Edits to a minibinder against a Spirochaetales DUF3276 family protein

The binder covers a face of the target, a DUF3276 family protein from Spirochaetales, made mostly of β-strands and loops, where aromatic side chains lie among arginines and lysines. All structures and binding outcomes here are computed, and none has been tested by experiment.

Target: MGQRGELFSTRFFAEEGRKTYFFNVKENRYHDIYLNIVESRKTERGFRRSSVVVFQENLDMFAISIEQVISCIQHRQDNCGQSFTVDNGRREYTLKLASQGKPALQITESRQDDSGFHREMVYVSTGVLDIFMARFKSALSYANTAIQNGRGYAEPETSTPYQTDSDD

Starting binder, 74 residues: SDELFEDTEALARDGLRYIKENPEYSGNPSLAQLLAEIEGEPDIADFSEEQLFQAAAVLINYIYDEIEYDLYYQ

Backbone model:
């Protein structure tokens, strides 16, 4: 376990240094694993950050969806997009080709909690989808190994909630 | 502008010195990777503009990650 719950991190640099993508595997205090995908953008006013989080129970569906959408984009198919909901409808992931400006994979995480509605969006230029997918697969592989190694204490799902304010 | 660039550079130099001097930060994988990339360099003052921008991106992401972790996942 890392000092502050981060177990693994990989990154790549894009757009001549103006963007960095991070793929972090993290563990909360209940030993639940989650994947964190970050887009960091250098602007004239400083850095801006978009962060998508995928909890361990949702990793398989997210991985299938992102692989299918990227494949759709790379094979130049029409209408590349998928959505799915989790957490009894309180969280939704949408992955699609966005064409406002330059074409990009758009990853959207929408969630509803006690403080309201939250949305995070990560954009990945189609020109770097190969390296993005390679880094994602590396982080996913680490996350799956960490889940397998930690599952000795994670069997009761009702005893390890990490959605801290969904019903309270 | 040159002001924005110099602020990023100062952040990178000060941040790198701070994490080098405080070994508890080597327990964070992204910071450990950054420290490993600079290991063996005799002086941070000799870093290129690109190296400083890359370091700043990592350091700033670490800061935001720690805030997000403390608020939502601790």
């Amino acid at each position: 376990m890392g000092q502050r719950g981060e177990l693994f991190s990989t990154r790549f640099f894009a757009e001549e240094g103006r963007k960095t993508y991070f793929f972090n595997v993290k563990e909360n205090r209940y030993h639940d694993i989650y994947l964190n995908i970050v887009e960091s953008r250098k602007t004239e006013r400083g850095f801006r950050r978009s962060s998508v989080v995928v909890f361990q129970e949702n990793l398989d569906m997210f991985a299938i969806s992102i692989e299918q959408v990227i494949s759709c984009i790379q094979h130049r198919q029409d209408n590349c997009g998928q959505s799915f909901t989790v957490d009894n409808g309180r969280r939704e992931y949408t992955l699609k080709l966005a064409s406002q400006g330059k074409p990009a994979l758009q990853i959207t995480e929408s969630r509803q909690d006690d403080s309201g509605f939250h949305r995070e969006m990560v954009y990945v230029s189609t020109g770097v989808l190969d390296i993005f997918m390679a880094r994602f697969k590396s982080a996913l592989s680490y996350a799956n190994t960490a889940i397998q190694n930690g599952r000795g204490y994670a069997e009761p799902e009702t005893s390890t909630p990490y959605q801290t304010d969904s019903d309270d | 502008s040159d002001e924005l660039f110099e602020d990023t550079e100062a952040l990178a130099r000060d941040g790198l010195r701070y994490i080098k001097e405080n070994p508890e930060y080597s327990g964070n994988p992204s910071l450990a990777q950054l420290l490993a990339e600079i290991e063996g360099e005799p002086d941070i003052a000799d870093f290129s503009e690109e190296q400083l921008f890359q370091a700043a991106a990592v350091l700033i992401n670490y800061i935001y990650d720690e805030i997000e972790y403390d608020l939502y996942y601790q």

The binder's third helix supplies most of the initial contacts, running across target F47, F22 and R49 toward R4. Each variant is built on the reference, meaning the best design so far, and compared with it.

Variant 1. F53E replaces a ring in the third helix that packs on target K42. The predicted classification is strongly affinity-reducing. No reliable pose emerges. Although glutamate could pair with lysine, the site probably needs a broad nonpolar surface more than a charge.

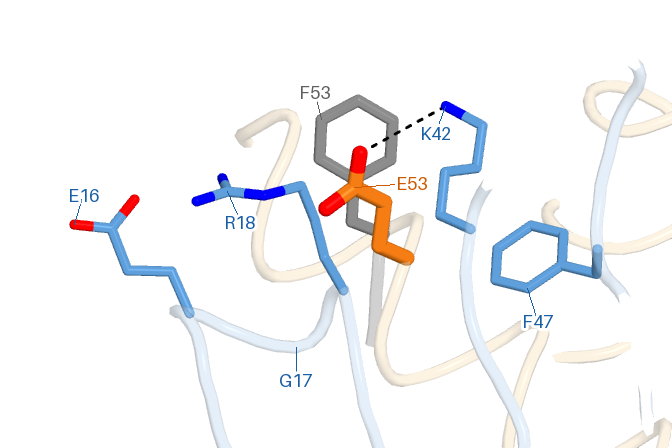
F53E near target E16, R18, K42 and F47, with the old side chain gray, the new one orange and target residues blue. Only one of the repeated predictions is pictured each time, with dashes for its possible hydrogen bonds; some don't hold up in repeat predictions, and the text doesn't count them.

Variant 2. Q74R changes the last residue, whose backbone hydrogen-bonds to target R29. The modelled complex is likely no tighter or looser than the reference. The arginine packs on target F55 and forms salt bridges with D32 and E57. However, the pose shifts and binder D65 loses its salt bridge to target R49, so gains and losses may cancel.

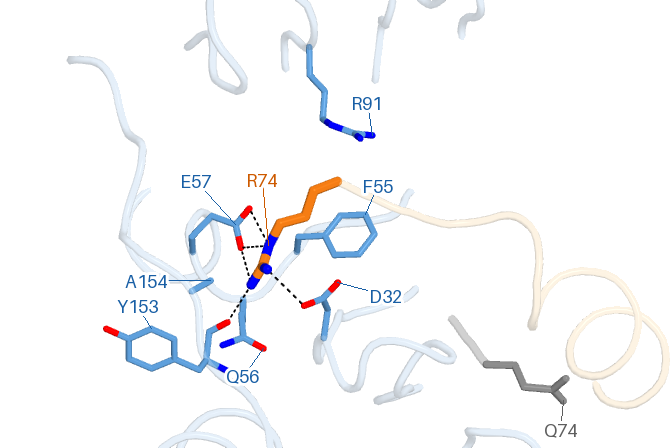
Q74R near target D32, F55 and E57, with the old binder laid onto the new pose.

Variant 3. N61D alters a third-helix residue that rests on target F22 and hydrogen-bonds to R49. If it is introduced, binding is predicted to weaken. The aspartate keeps F22 and forms a salt bridge with R49, but binder Y69 loses its contacts with target G5 and the E27 backbone. The new charge pair apparently does not cover that cost.

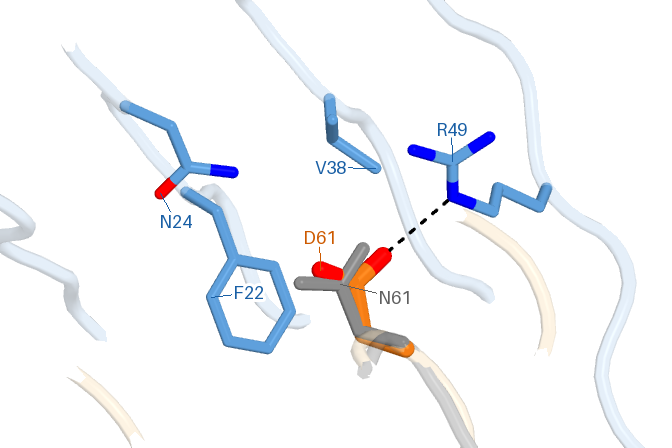
N61D near target F22, N24 and R49.

Variant 4. D70Y removes a salt bridge between the end of the third helix and target R4. Once it is in the sequence, computed affinity is about unchanged. The tyrosine finds no lasting partner, which suggests that the salt bridge contributes little.

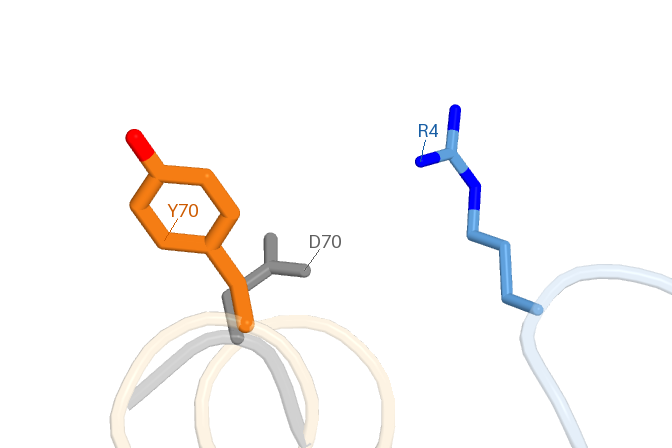
D70Y near target R4.

Variant 5. D65Q neutralizes a third-helix aspartate that hydrogen-bonds to target N24 and pairs with K26 and R49, while lying near the like-charged E6. The edit is predicted to be affinity-reducing. Glutamine only grazes these residues. The two salt bridges probably matter more than any repulsion from target E6.

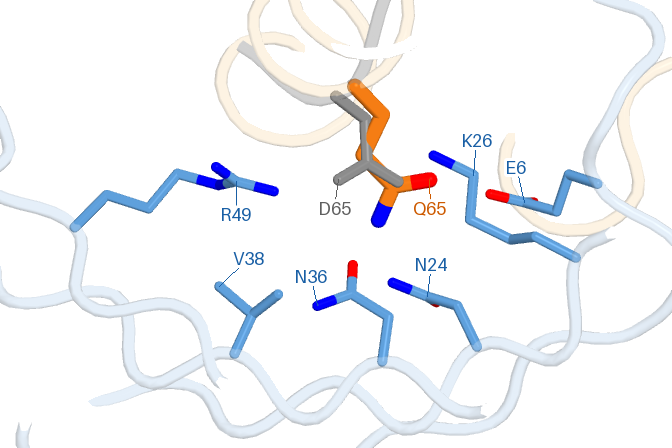
D65Q near target E6, N24, K26 and R49.

Variant 6. Q54M changes a third-helix residue lying against target F13. The resulting complex is predicted to be looser. Methionine still packs on F13, while farther along the binder Y69 loses its bond to the target E27 backbone and Y73 leaves target V53. The local contacts do not explain the decline.

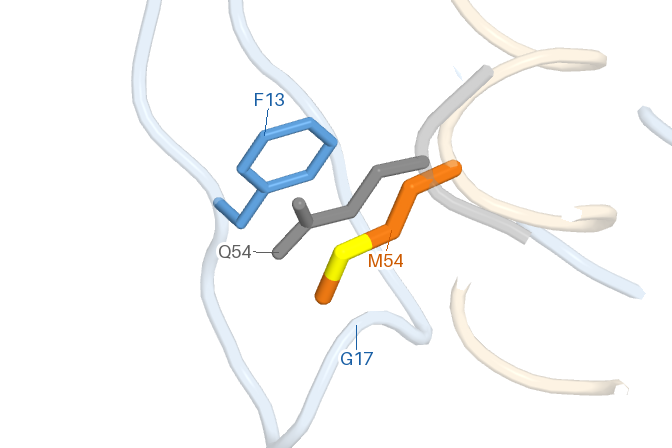
Q54M near target F13 and G17.

Variant 7. Y25V and Q74R come together. Binder Y25 sits in a loop with no persistent target contact, and Q74 bonds to target R29 through its backbone. With both introduced, binding is expected to improve, and this becomes the reference. R74 again engages target D32, F55 and E57, and binder F5 gains a backbone hydrogen bond with target F47. Because Q74R alone was neutral, Y25V appears to matter, by itself or in combination. The valine makes no steady contact either, so its effect is presumably indirect.

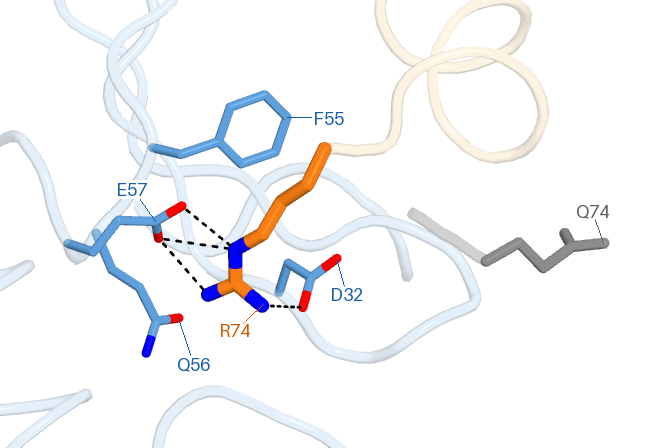
Q74R near target D32, F55, Q56 and E57, with the old binder laid onto the new pose.

Variant 8. N61D returns on the new reference, where the asparagine packs on target F22 and hydrogen-bonds to E6 and N24. With it in place, predicted affinity stays about the same. Aspartate keeps F22 and N24 but puts a negative charge beside target E6, and contacts elsewhere are both gained and lost. Its effect seems to depend on the surroundings, though neither setting rewards it.

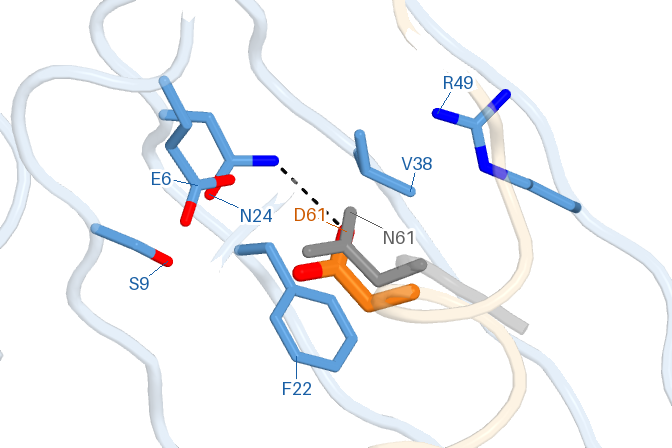
N61D near target E6, F22, N24 and R49.

Variant 9. L34V shortens a second-helix residue that only brushes target R11, and R74N replaces the arginine on target D32, F55 and E57. The pair is classed by prediction as strongly affinity-reducing. The model cannot settle on a pose. Asparagine cannot form the salt bridges, and β-branched valine may unsettle the helix, but the two effects cannot be separated.

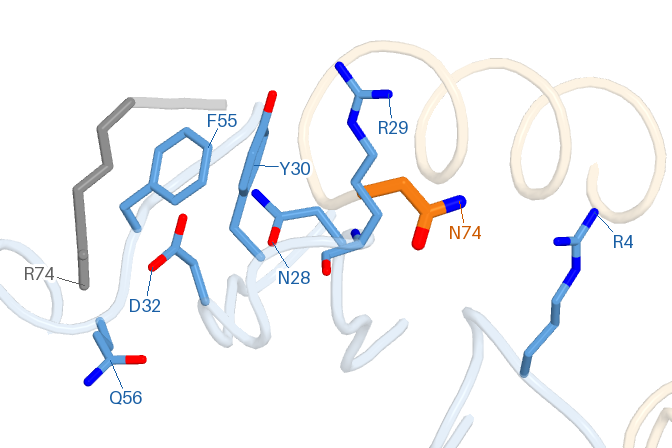
R74N near target R29, D32 and F55, with the variant laid onto the earlier pose.

Variant 10. S1R enlarges the first residue, which lightly touches target R49, S50 and E120. The modelled complex is likely looser than the reference. The new residue makes a backbone hydrogen bond with target E120 but no salt bridge, and binder E50 and F53 lose contact with target E16 and G17. Added positive charge may be unwelcome on this arginine-rich patch.

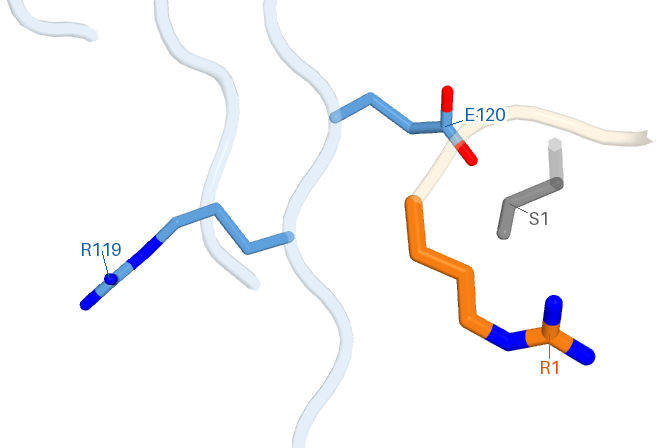
S1R near target R119 and E120, with the old binder laid onto the new pose.

Variant 11. D70N removes the charge from a residue that now only skims target R4 and R29. If it is made, binding is predicted to strengthen, and the edit is carried forward. The asparagine is just as peripheral. At the binder's other end, S1 gains a backbone bond with target R119, and F5 packs on target F47 and R49. Nothing at position 70 itself accounts for the gain.

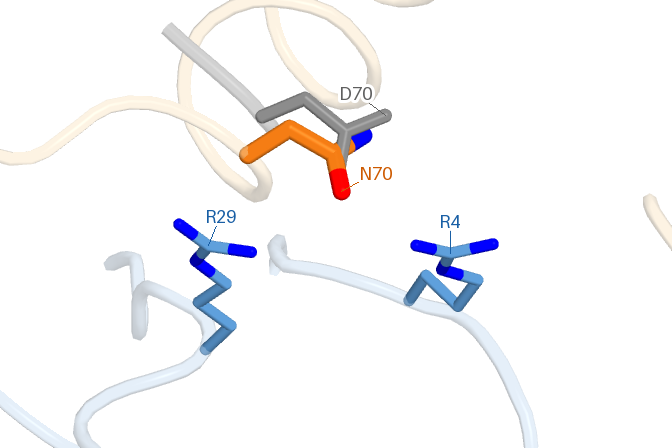
D70N near target R4 and R29.

Variant 12. I60M changes a third-helix residue that packs on target F47. Once methionine is there, expected affinity is higher, making this the reference. M60 reaches target S40 and R49 as well as F47, with a hydrogen bond to R49 involving backbone. The pose shifts, bringing binder L4 onto target R45 and G46, and binder T8 onto target K42. The longer, unbranched side chain probably fits this surface more fully.

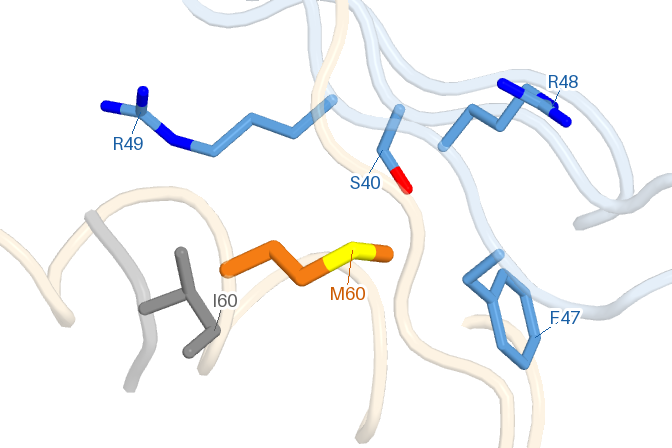
I60M near target S40, F47, R48 and R49.

Variant 13. F53Y adds a hydroxyl to the ring now lying against target G17, R18, K42 and F47. The predicted classification is affinity-neutral. Tyrosine keeps the same partners. Set beside F53E, this suggests that the ring does the work.

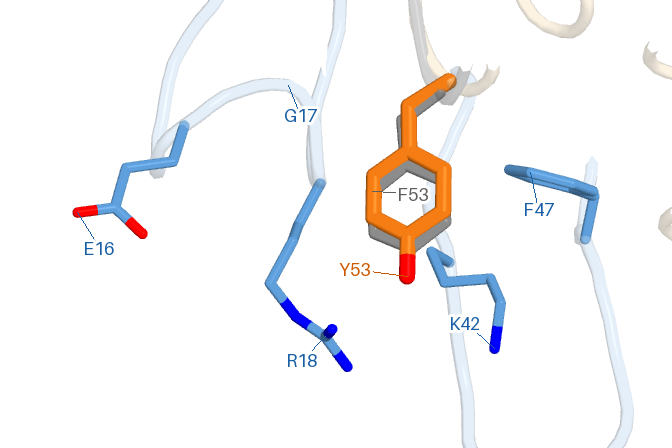
F53Y near target G17, R18, K42 and F47.

Variant 14. L4P falls in the binder's short N-terminal strand, where leucine packs on target R45, G46 and R48. This complex is predicted to be far looser. Proline makes no lasting contact, the pose moves, and binder S1 and E3 lose their backbone bonds to target R119 and R49. With its constrained backbone and missing amide hydrogen, proline probably disrupts the strand pairing.

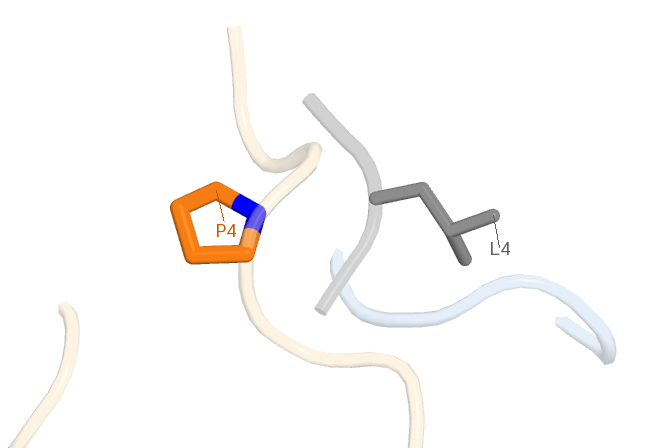
L4P, with the old binder laid onto the new pose.

Variant 15. N61D is combined with Y72G. Binder N61 contacts target F22 and N24, while Y72, in the C-terminal loop, packs on target Y34, V53 and F55 and makes a backbone bond with N28. If both are introduced, modelled binding weakens. The pose shifts, and D61 adds a salt bridge to target R49 but sits near E6. G72 only grazes the target's N28–Y30 stretch. Losing the ring is a plausible cause, but N61D has been harmful once before, so neither edit can be singled out.

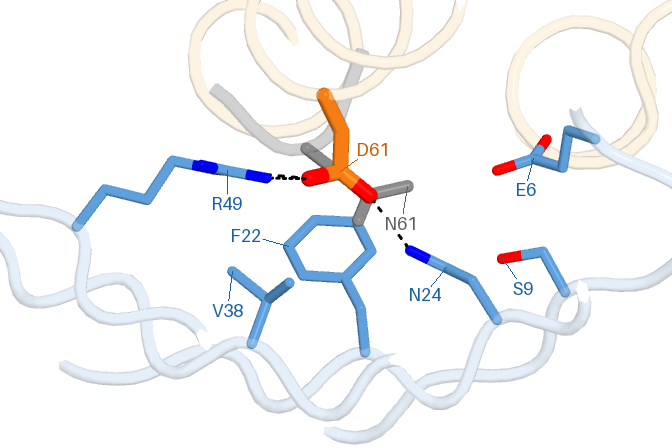
N61D near target E6, F22, N24 and R49.

Variant 16. E3A trims a strand residue whose backbone pairs with that of target R49. With alanine there, computed affinity is much lower. The backbone bond survives, but binder L4 loses target R45 and G46, and binder T8 loses target K42. Glutamate may suit the basic surroundings, or alanine may favor the strand less, but the contacts at this position do not settle the matter.

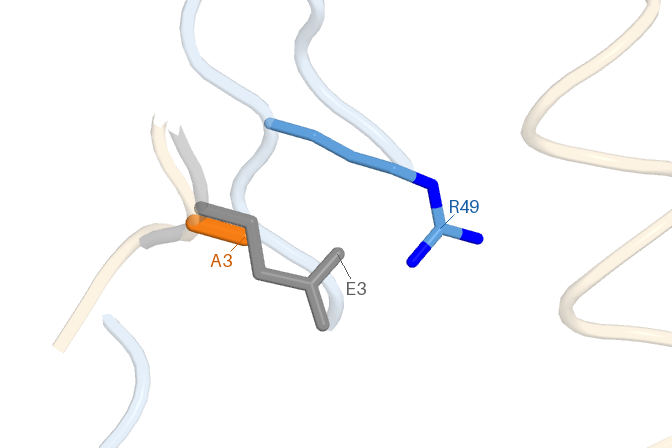
E3A near target R49.

The best design is variant 12, which carries Y25V, I60M, D70N and Q74R. It is predicted to bind far better than the starting binder, and its modelled interface is a confident one.

Final binder: SDELFEDTEALARDGLRYIKENPEVSGNPSLAQLLAEIEGEPDIADFSEEQLFQAAAVLMNYIYDEIEYNLYYR

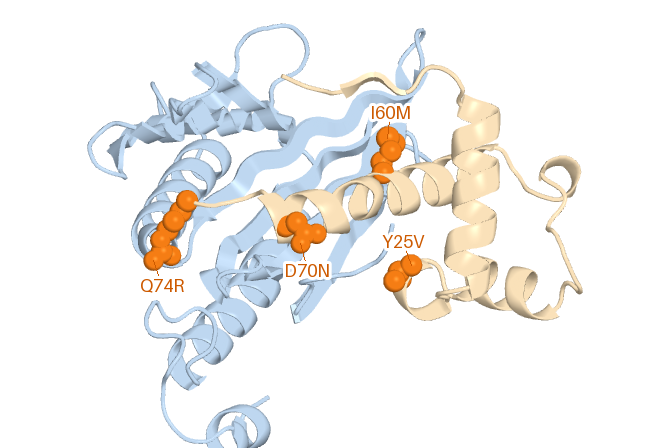
The final complex, with the target pale blue, the binder pale orange and the side chains that differ from the start as orange spheres.

The predictions favor a binder that surrounds target F47 and pairs a short strand with the F47–R49 backbone. On the binder, that means glutamate at 3, leucine at 4, phenylalanine or tyrosine at 53 and methionine at 60. Farther along, they favor glutamine at 54, asparagine at 61 and aspartate at 65, facing target K26. Tyrosine at 72 and arginine at 74 suit the patch around target F55, D32 and E57, although neither shows an isolated benefit. Valine at 25, tested only alongside R74, and asparagine at 70 are worth keeping, though their contacts do not explain why.

The predictions argue against proline in the strand, alanine at 3, arginine at 1, glutamate at 53 and glutamine at 65. They also give no support to adding a charge merely because a partner is nearby, since neither N61D nor Q74R improves predicted binding on its own, even where it forms a salt bridge.